Interviewer: How does a binder fit a helical surface where exposed hydrocarbon lies among acidic and basic side chains? That is the problem posed by our target, a Fibrobacter member of the WXG100 family (proteins of 100 residues with WXG).

The target sequence is: MAFFTKSNLEDLRKEADQLSICVEHFLYAAEHIPESDWKTKGFYDNCIEKCNGRLKAIHFLMESIRRGRPVTEEELEESRELEDEKLSKLTKNAK

The starting nanobody is: QVQLVETGGGLVQPGGSLRLSCTASGFTFRRAHMNWVRQAPGKGLEWLSGIFHNGKDTYYADSVKGRFTISRDNAKNTLYLQMNSLQPDDTAVYFCAKGPPSMLLPDGDPDRAIWGQGTQVTVSS

Structure prediction before any mutation:
């Protein structure tokens, strides 16, 4: 079997755990910024959105590994930058 | 002090339904991603479903897709699992867990995993 090892999946899980902690910290920080400071609140909202986007990508990558196909370094990099639009194009072509 | 308390388990016939609840205290529930996992007799933990902090993104293991539905009520600090079309293979202790949606369970790091005490679900004739 040429699929990813348990160690590769554990690395992805550790990244996902760290991103989840980051989301908690950014949410806490945003809640403590005065409403009048909309620029700083916007900065934290964007950070949260990026972390959650990466979490979505990691979940899909883990699902692909569990389904038993190899994952290339290019696919790992793509999944870290994936938007819903990119993923939709990939699944459309795989019909 | 962090607590997760699962309720709603019980004995049900095949094809039946149950709704599990997980009440959270001691941390800010609305900021945390949450999961359901289960452990069948003599087996390891199995991840079932995950949900983002805001309730907008949900994820399911293939074994439960279409039968189980995860949801949350952040105002009540409560996580839910609606389980339909239950079969004997679903017999297990069900736990809620704090953390990102993950195909792999935490490896036992106590600083990173928060687990409830679990609720027994038994599906039998």
């Amino acid at each position: 079997m040429a699929f990813f090892t348990k160690s590769n999946l554990e690395d992805l899980r550790k990244e996902a755990d760290q991103l989840s902690i980051c989301v908690e910290h950014f949410l806490y920080a945003a809640e403590h910024i005065p409403e009048s400071d909309w620029k700083t609140k916007g900065f934290y909202d964007n950070c949260i959105e990026k972390c959650n986007g990466r979490l979505k990508a990691i979940h899909f990558l883990m699902e692909s590994i569990r389904r038993g196909r190899p994952v290339t370094e290019e696919e790992l990099e793509e999944s870290r930058e994936l938007e819903d639009e990119k993923l939709s194009k990939l699944t459309k072509n795989a019909k | 002090q962090v607590q997760l308390v699962e309720t709603g388990g019980g004995l049900v016939q095949p094809g039946g339904s149950l709704r599990l609840s997980c009440t959270a205290s001691g941390f800010t529930f609305r900021r945390a991603h949450m999961n359901w996992v289960r452990q069948a007799p003599g087996k390891g933990l199995e991840w079932l479903s995950g949900i983002f902090h805001n309730g907008k993104d949900t994820y399911y293991a293939d074994s439960v897709k279409g039968r189980f539905t995860i949801s949350r009520d952040n105002a009540k600090n409560t996580l839910y699992l609606q389980m339909n079309s239950l079969q004997p293979d679903d017999t297990a202790v069900y736990f809620c867990a704090k953390g990102p949606p993950s195909m792999l369970l935490p490896d036992g790091d106590p600083d990173r995993a928060i687990w409830g005490q679990g609720t027994q679900v038994t599906v039998s004739s």

Designer: Every structure and binding effect here is inferred by computation, not measured. Numbering runs sequentially along each chain, without an antibody scheme. Each step mutates the nanobody and is compared with the parent sequence, the best design so far.

Interviewer: Does binding rise after Asp57Leu and Ser102Thr?

Designer: No, predicted binding falls sharply. In CDR2, Asp57 forms a salt bridge with target Lys56, while Ser102 in CDR3 grazes target Met62. The variant has no reliable pose. Leucine cannot pair with a charge, which may explain the loss.

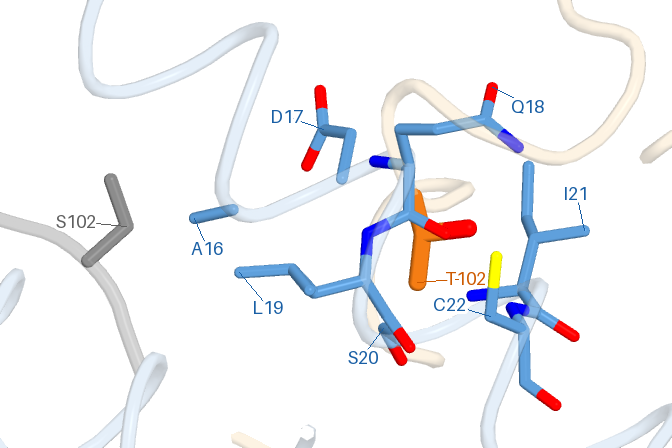
Ser102Thr overlaid on the parent pose near target Asp17 and Ser20, with the old side chain gray, the new one orange and target residues blue. Dashes in these pictures mark polar contacts in a single prediction; some don't hold up in repeat predictions, and the text doesn't count them.

Interviewer: Does the Phe52Arg, Gly99Asp variant gain or lose affinity?

Designer: It loses much of its predicted affinity and cannot be placed reliably. Phe52 in CDR2 rests against target Asn52 and Lys56, where arginine could meet repulsion. Gly99 in CDR3 brushes target Ser20, perhaps leaving little room for aspartate.

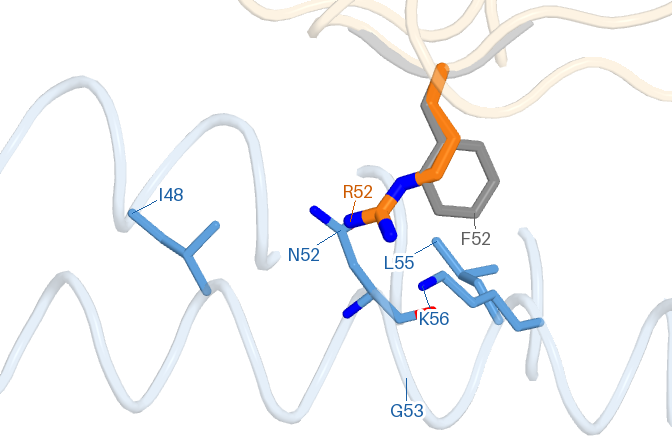
Phe52Arg overlaid on the parent pose beside target Asn52, Leu55 and Lys56.

Interviewer: Might Lys98Asn with Pro100Leu make a weaker binder?

Designer: Yes, far weaker in the prediction, with an uncertain pose. In CDR3, Lys98 pairs with target Glu24, and Pro100 lies against target Ala16 and Ser20. Losing either the charge or proline's backbone constraint could be responsible.

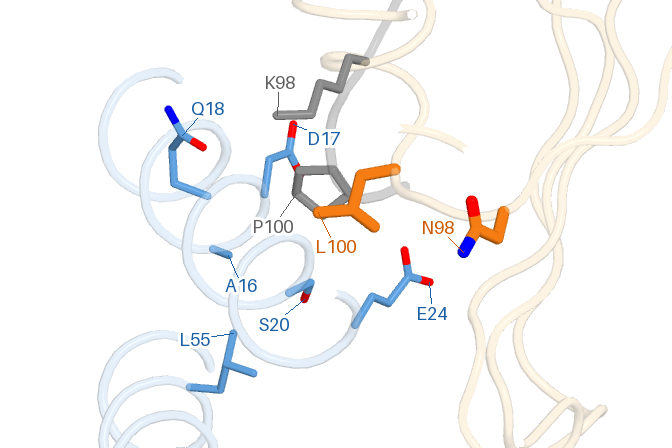
Pro100Leu and Lys98Asn with target Ala16, Ser20 and Glu24.

Interviewer: Does binding improve with Leu104Arg and Arg112Asn?

Designer: No, computed binding drops steeply, and no dependable pose remains. These CDR3 mutations replace Leu104, a nonpolar partner for target Leu9, and Arg112, which forms a salt bridge with target Asp17. Their effects cannot be separated.

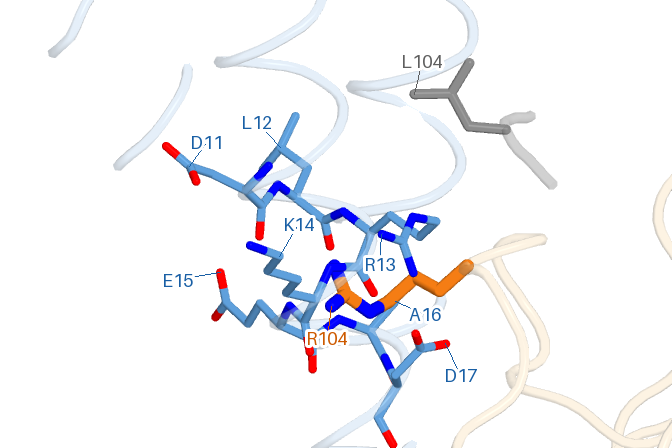
Leu104Arg overlaid on the parent pose near target Arg13 and Lys14.

Interviewer: Is affinity gained or lost with Tyr59Asn and Met103Gln?

Designer: It is predicted to be gained, and both mutations enter the parent sequence. Asn59 in CDR2 keeps tyrosine's contact with target His59. In CDR3, Gln103 lies against target Arg66 as methionine does, but adds a hydrogen bond to it and reaches target Met62. That plausibly helps, though neither mutation is tested alone.

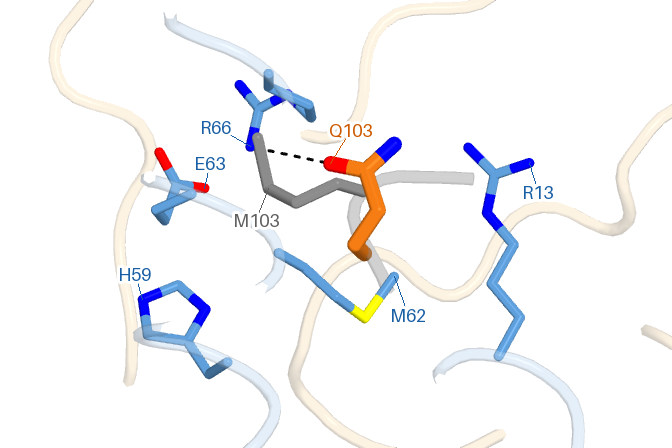
Met103Gln with target Met62 and Arg66.

Interviewer: I wonder whether Arg31Ile and His33Phe weaken binding.

Designer: Yes, greatly, as modelled. In CDR1, Ile31 still touches target Glu24 and Leu27, but lacks arginine's contact with target Tyr28 and salt bridge to target Glu31. Phe33 offers packing in place of histidine's hydrogen bonds to target Ser20 and Asn52. Nonpolar contact seems a poor substitute for these polar links.

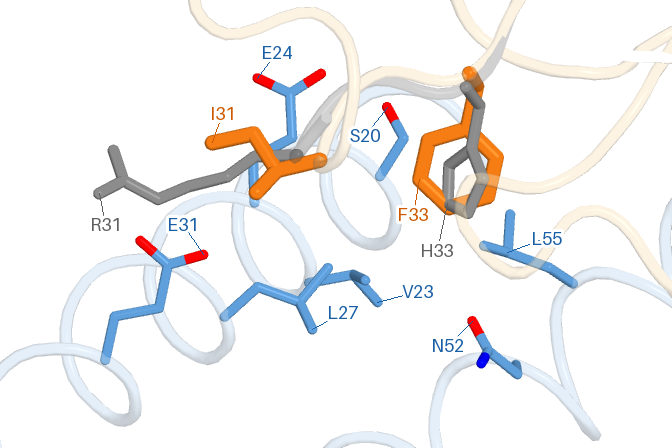
His33Phe and Arg31Ile with target Ser20, Leu27, Glu31 and Asn52.

Interviewer: Does binding rise after Phe52Trp and Ser102Tyr?

Designer: No, it is predicted to fall heavily, without a trustworthy pose. Phe52 fits against target Asn52, Leu55 and Lys56, and Ser102 now meets target His59. Both replacements are bulkier, so crowding is a reasonable guess.

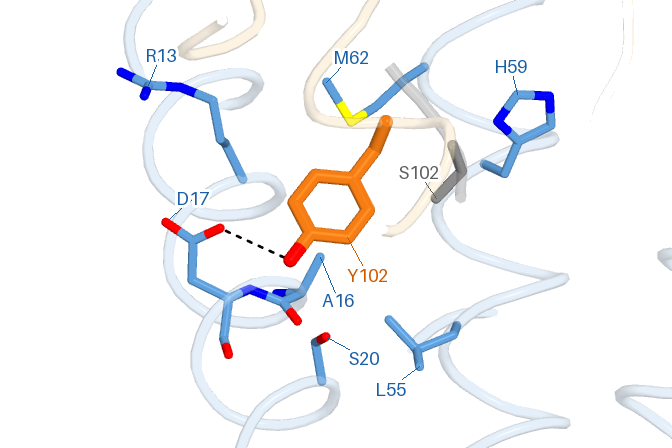
Ser102Tyr with target Arg13, His59 and Met62.

Interviewer: Do Asp57Asn and Gly99Asp add affinity or cost it?

Designer: They cost a great deal of computed affinity, leaving the pose unresolved. Asparagine resembles Asp57 in shape but lacks the charge that pairs with target Lys56. Gly99Asp, beside target Ser20, again accompanies a loss, which makes it suspect without isolating it.

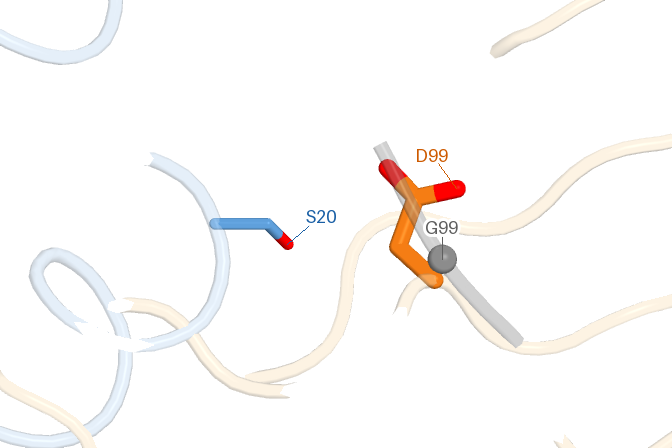
Gly99Asp overlaid on the parent pose beside target Ser20.

Interviewer: Would Arg31Tyr, Ser102Val and Leu104Pro make a weaker binder?

Designer: Not weaker; predicted to be stronger, in fact, and all three carry forward. Tyr31 keeps arginine's packing against target Glu24, Leu27 and Tyr28, and trades the salt bridge to target Glu31 for a hydrogen bond. Val102 retains contact with target His59 and adds packing and a backbone hydrogen bond with target Arg13. Leu104 has no consistent partner in this parent, whereas Pro104 makes a backbone hydrogen bond with target Arg66. Valine and proline may steady CDR3, whose Leu105 now reaches target Leu9 and Glu10.

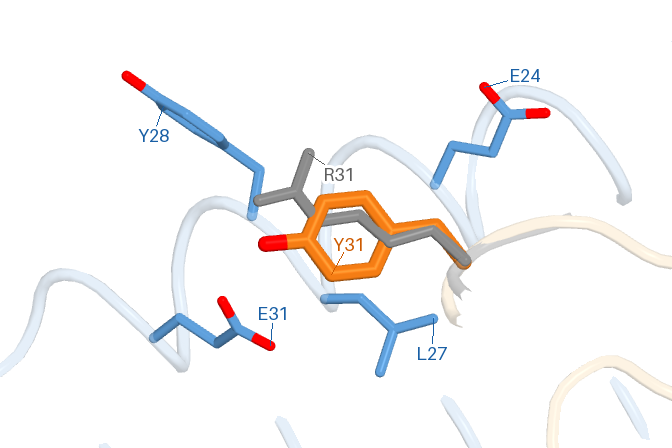
Arg31Tyr with target Glu24, Leu27, Tyr28 and Glu31.

Interviewer: Does binding increase with Tyr31Ala and Pro100Tyr?

Designer: No, modelled binding plunges and the pose becomes uncertain. Alanine is probably too short to cover Tyr31's patch around target Leu27. Tyrosine may also overfill Pro100's place against target Arg13, Ala16, Asp17 and Ser20.

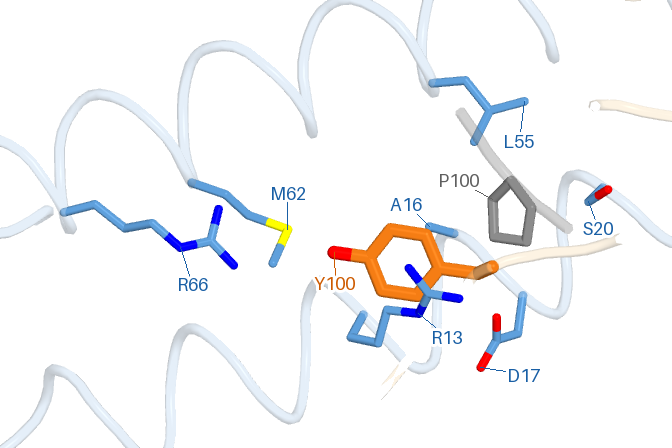
Pro100Tyr overlaid on the parent pose near target Ala16, Asp17 and Ser20.

Interviewer: Tell me whether Asp57Trp, Pro100Tyr and Leu105Gln gain or lose affinity.

Designer: They lose badly in the prediction, with no settled pose. Asp57 only skims target Lys56 in this parent, but Pro100 is well packed and Leu105 contacts target Leu9, Glu10 and Arg13. Two large rings and a polar replacement for leucine offer several possible causes.

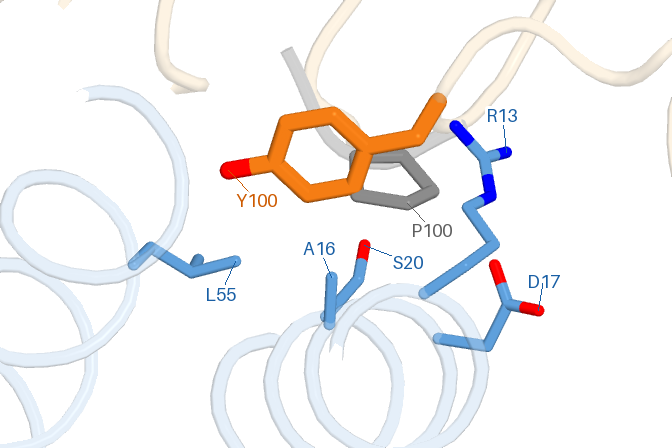
Pro100Tyr overlaid on the parent pose near target Arg13, Ala16 and Ser20.

Interviewer: Might Arg30Tyr with Val102Asp weaken the binder?

Designer: Yes, it is expected to be far weaker. The pose shifts, and neither new residue holds a steady contact. Arg30's salt bridge from CDR1 to target Glu31 disappears, as do Val102's contacts with target Arg13 and His59. Aspartate may favor water over the surface valine covers.

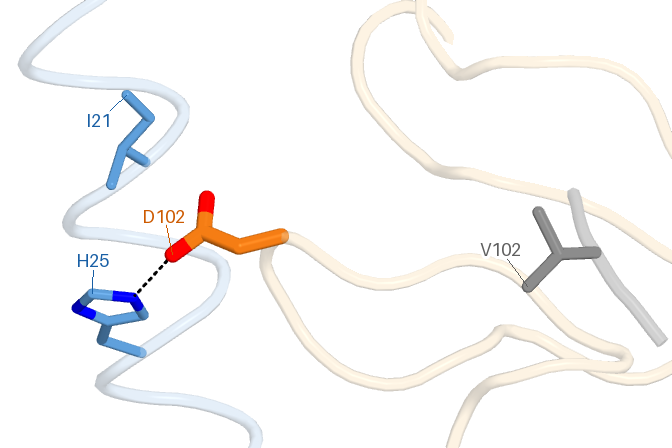
Val102Asp near target Ile21 and His25, with the parent overlaid on the new pose.

Interviewer: Does binding rise after Phe52Asp and Thr58Tyr?

Designer: No, predicted binding falls a long way. Asp52 merely grazes target Asn52, giving up the ring's packing against target Leu55 and Lys56. Also in CDR2, Tyr58 loses threonine's backbone hydrogen bond to that lysine. An acid apparently cannot replace the ring, even near a positive charge.

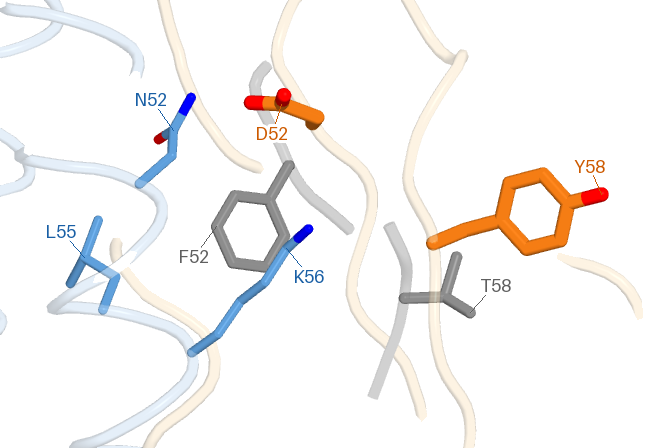
Phe52Asp and Thr58Tyr with target Asn52, Leu55 and Lys56.

Interviewer: Does the Tyr31Pro, Asn59Ser variant gain or lose affinity?

Designer: It suffers a large computed loss. Pro31 touches target Glu24 and Leu27 but misses target Tyr28 and Glu31. Ser59 still meets target His59 but lacks asparagine's hydrogen bond to target Lys56. Both replacements may be too short.

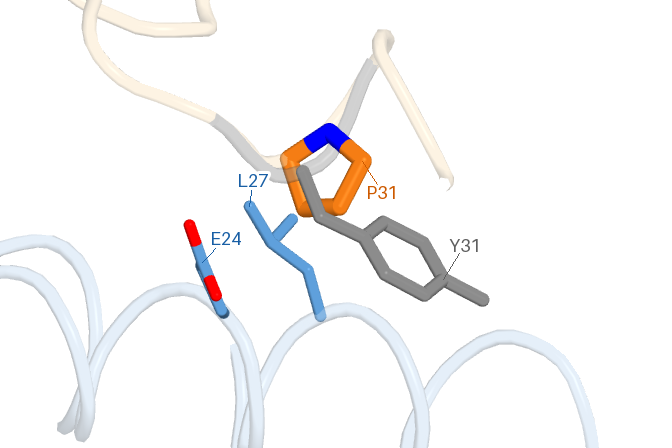
Tyr31Pro near target Glu24 and Leu27, with the parent overlaid on the new pose.

Interviewer: I wonder whether Tyr31Phe, His53Met and Lys98Arg weaken binding.

Designer: Yes, severely in the prediction, and no clear pose emerges. Phenylalanine lacks the hydroxyl for bonding to target Glu31. In CDR2, His53 covers target Val23 and Leu27 while hydrogen bonding to target Asn52, a combination methionine is unlikely to match. Arginine keeps Lys98's charge but may meet target Glu24 differently.

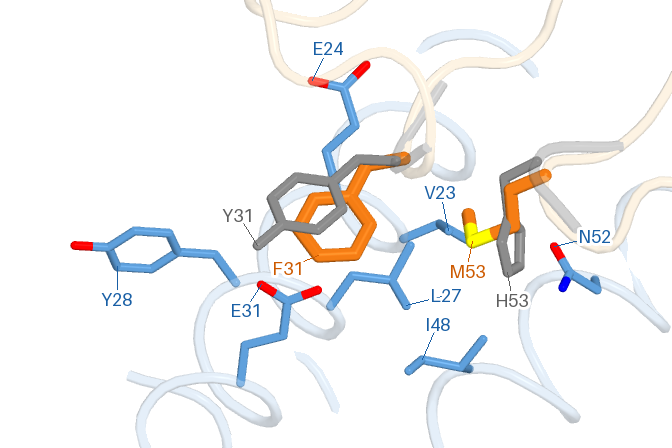
Tyr31Phe and His53Met overlaid on the parent pose near target Leu27, Glu31 and Asn52.

Interviewer: Does binding improve with Arg30His and His33Asp?

Designer: No, modelled binding drops sharply, with no credible placement. Mostly neutral histidine would struggle to replace Arg30's salt bridge to target Glu31. Aspartate lacks the ring with which His33 contacts target Val23 and Leu55 and bonds to target Asn52.

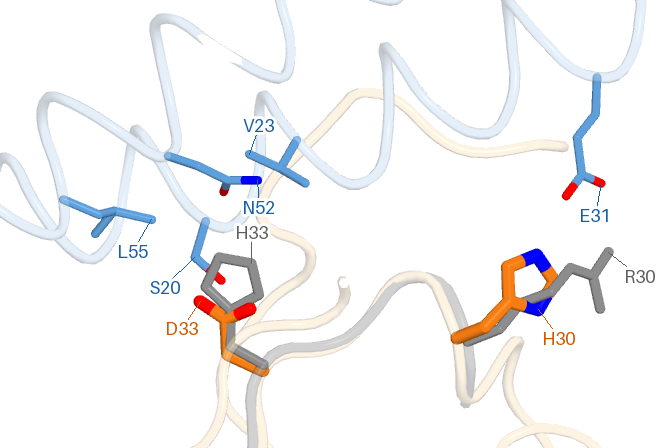
His33Asp and Arg30His overlaid on the parent pose near target Val23, Glu31 and Asn52.

Interviewer: Is affinity gained or lost with His53Ile and Pro101Ile?

Designer: Much of the predicted affinity is lost, and the pose is doubtful. Isoleucine's side chain cannot reproduce His53's hydrogen bond to target Asn52. Replacing Pro101, which rests on target Leu55, may also loosen CDR3.

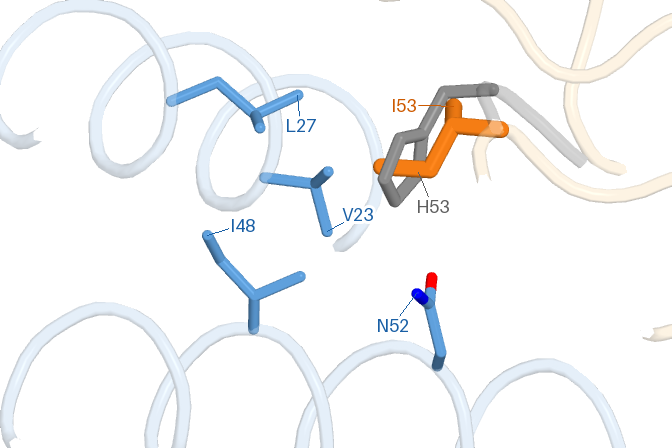
His53Ile with target Val23, Leu27 and Asn52.

Interviewer: Would Gln103Met and Arg112Phe make a weaker binder?

Designer: No, a stronger one by prediction, and both join the parent sequence. Gln103 bonds to target Arg66, whereas the restored methionine spreads across target His59, Met62, Glu63 and Arg66, with a backbone hydrogen bond to that histidine. Arg112 has no steady partner by now, and Phe112 only brushes target Arg13. Broader packing may explain the gain, but the reverse mutation at 103 also features in an improvement, so context or the accompanying mutations probably matter.

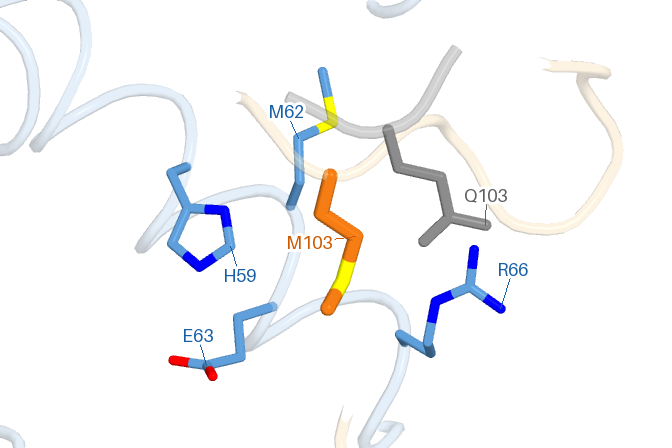
Gln103Met with target His59, Met62, Glu63 and Arg66.

Interviewer: Does binding rise after His33Ser, Asn59Glu and Leu105Met?

Designer: No, computed binding falls steeply, and the nanobody sits differently. Ser33 loses histidine's contacts with target Ser20, Val23 and Asn52, and Glu59 leaves target His59. Met105 meets that histidine instead of leucine's partners, target Leu9 and Met62. The rearrangement obscures which mutation is responsible.

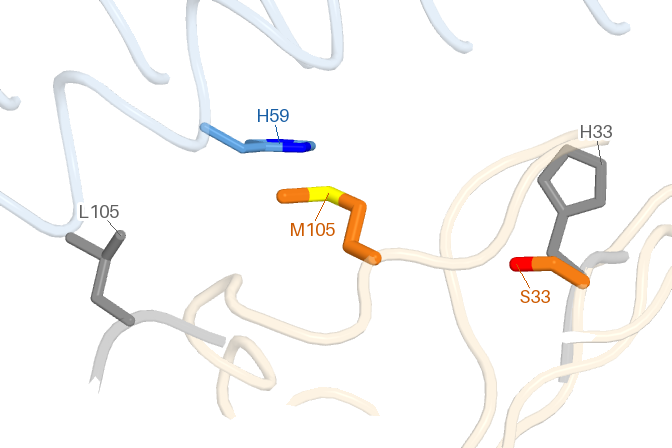
Leu105Met and His33Ser with target His59, the parent overlaid on the new pose.

Interviewer: Which design ranks highest overall?

Designer: The one carrying Arg31Tyr, Tyr59Asn, Ser102Val, Leu104Pro and Arg112Phe, which is predicted to bind far better than the start and has a confidently modelled interface.

Its sequence is: QVQLVETGGGLVQPGGSLRLSCTASGFTFRYAHMNWVRQAPGKGLEWLSGIFHNGKDTNYADSVKGRFTISRDNAKNTLYLQMNSLQPDDTAVYFCAKGPPVMPLPDGDPDFAIWGQGTQVTVSS

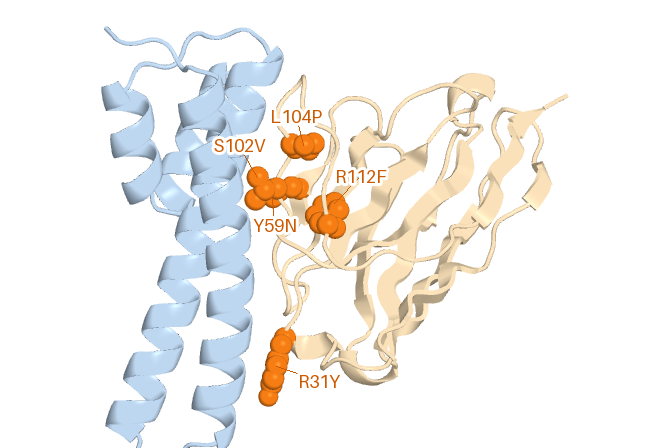
The whole final complex, with the target pale blue, the binder pale orange and side chains that differ from the start as orange spheres.

Interviewer: What does this target want from a binder?

Designer: The predictions favor rings that both pack and hydrogen bond: Tyr31 at target Leu27 and Glu31, and His33 and His53 at target Val23 and Asn52. Phe52 supplies a nonpolar face for target Leu55 and Lys56. In CDR3, they favor compact Pro100, Val102 and Pro104, with hydrophobic Met103 and Leu105 around target Met62. Complementary charges complete the site, with binder Arg30, Asp57 and Lys98 meeting target Glu31, Lys56 and Glu24, respectively.

They disfavor removing those charges, stripping the rings of their hydrogen bonds, enlarging binder positions 52 or 100, and placing aspartate at 33, 52, 99 or 102. Because the mutations come in groups, each single-position preference remains an inference.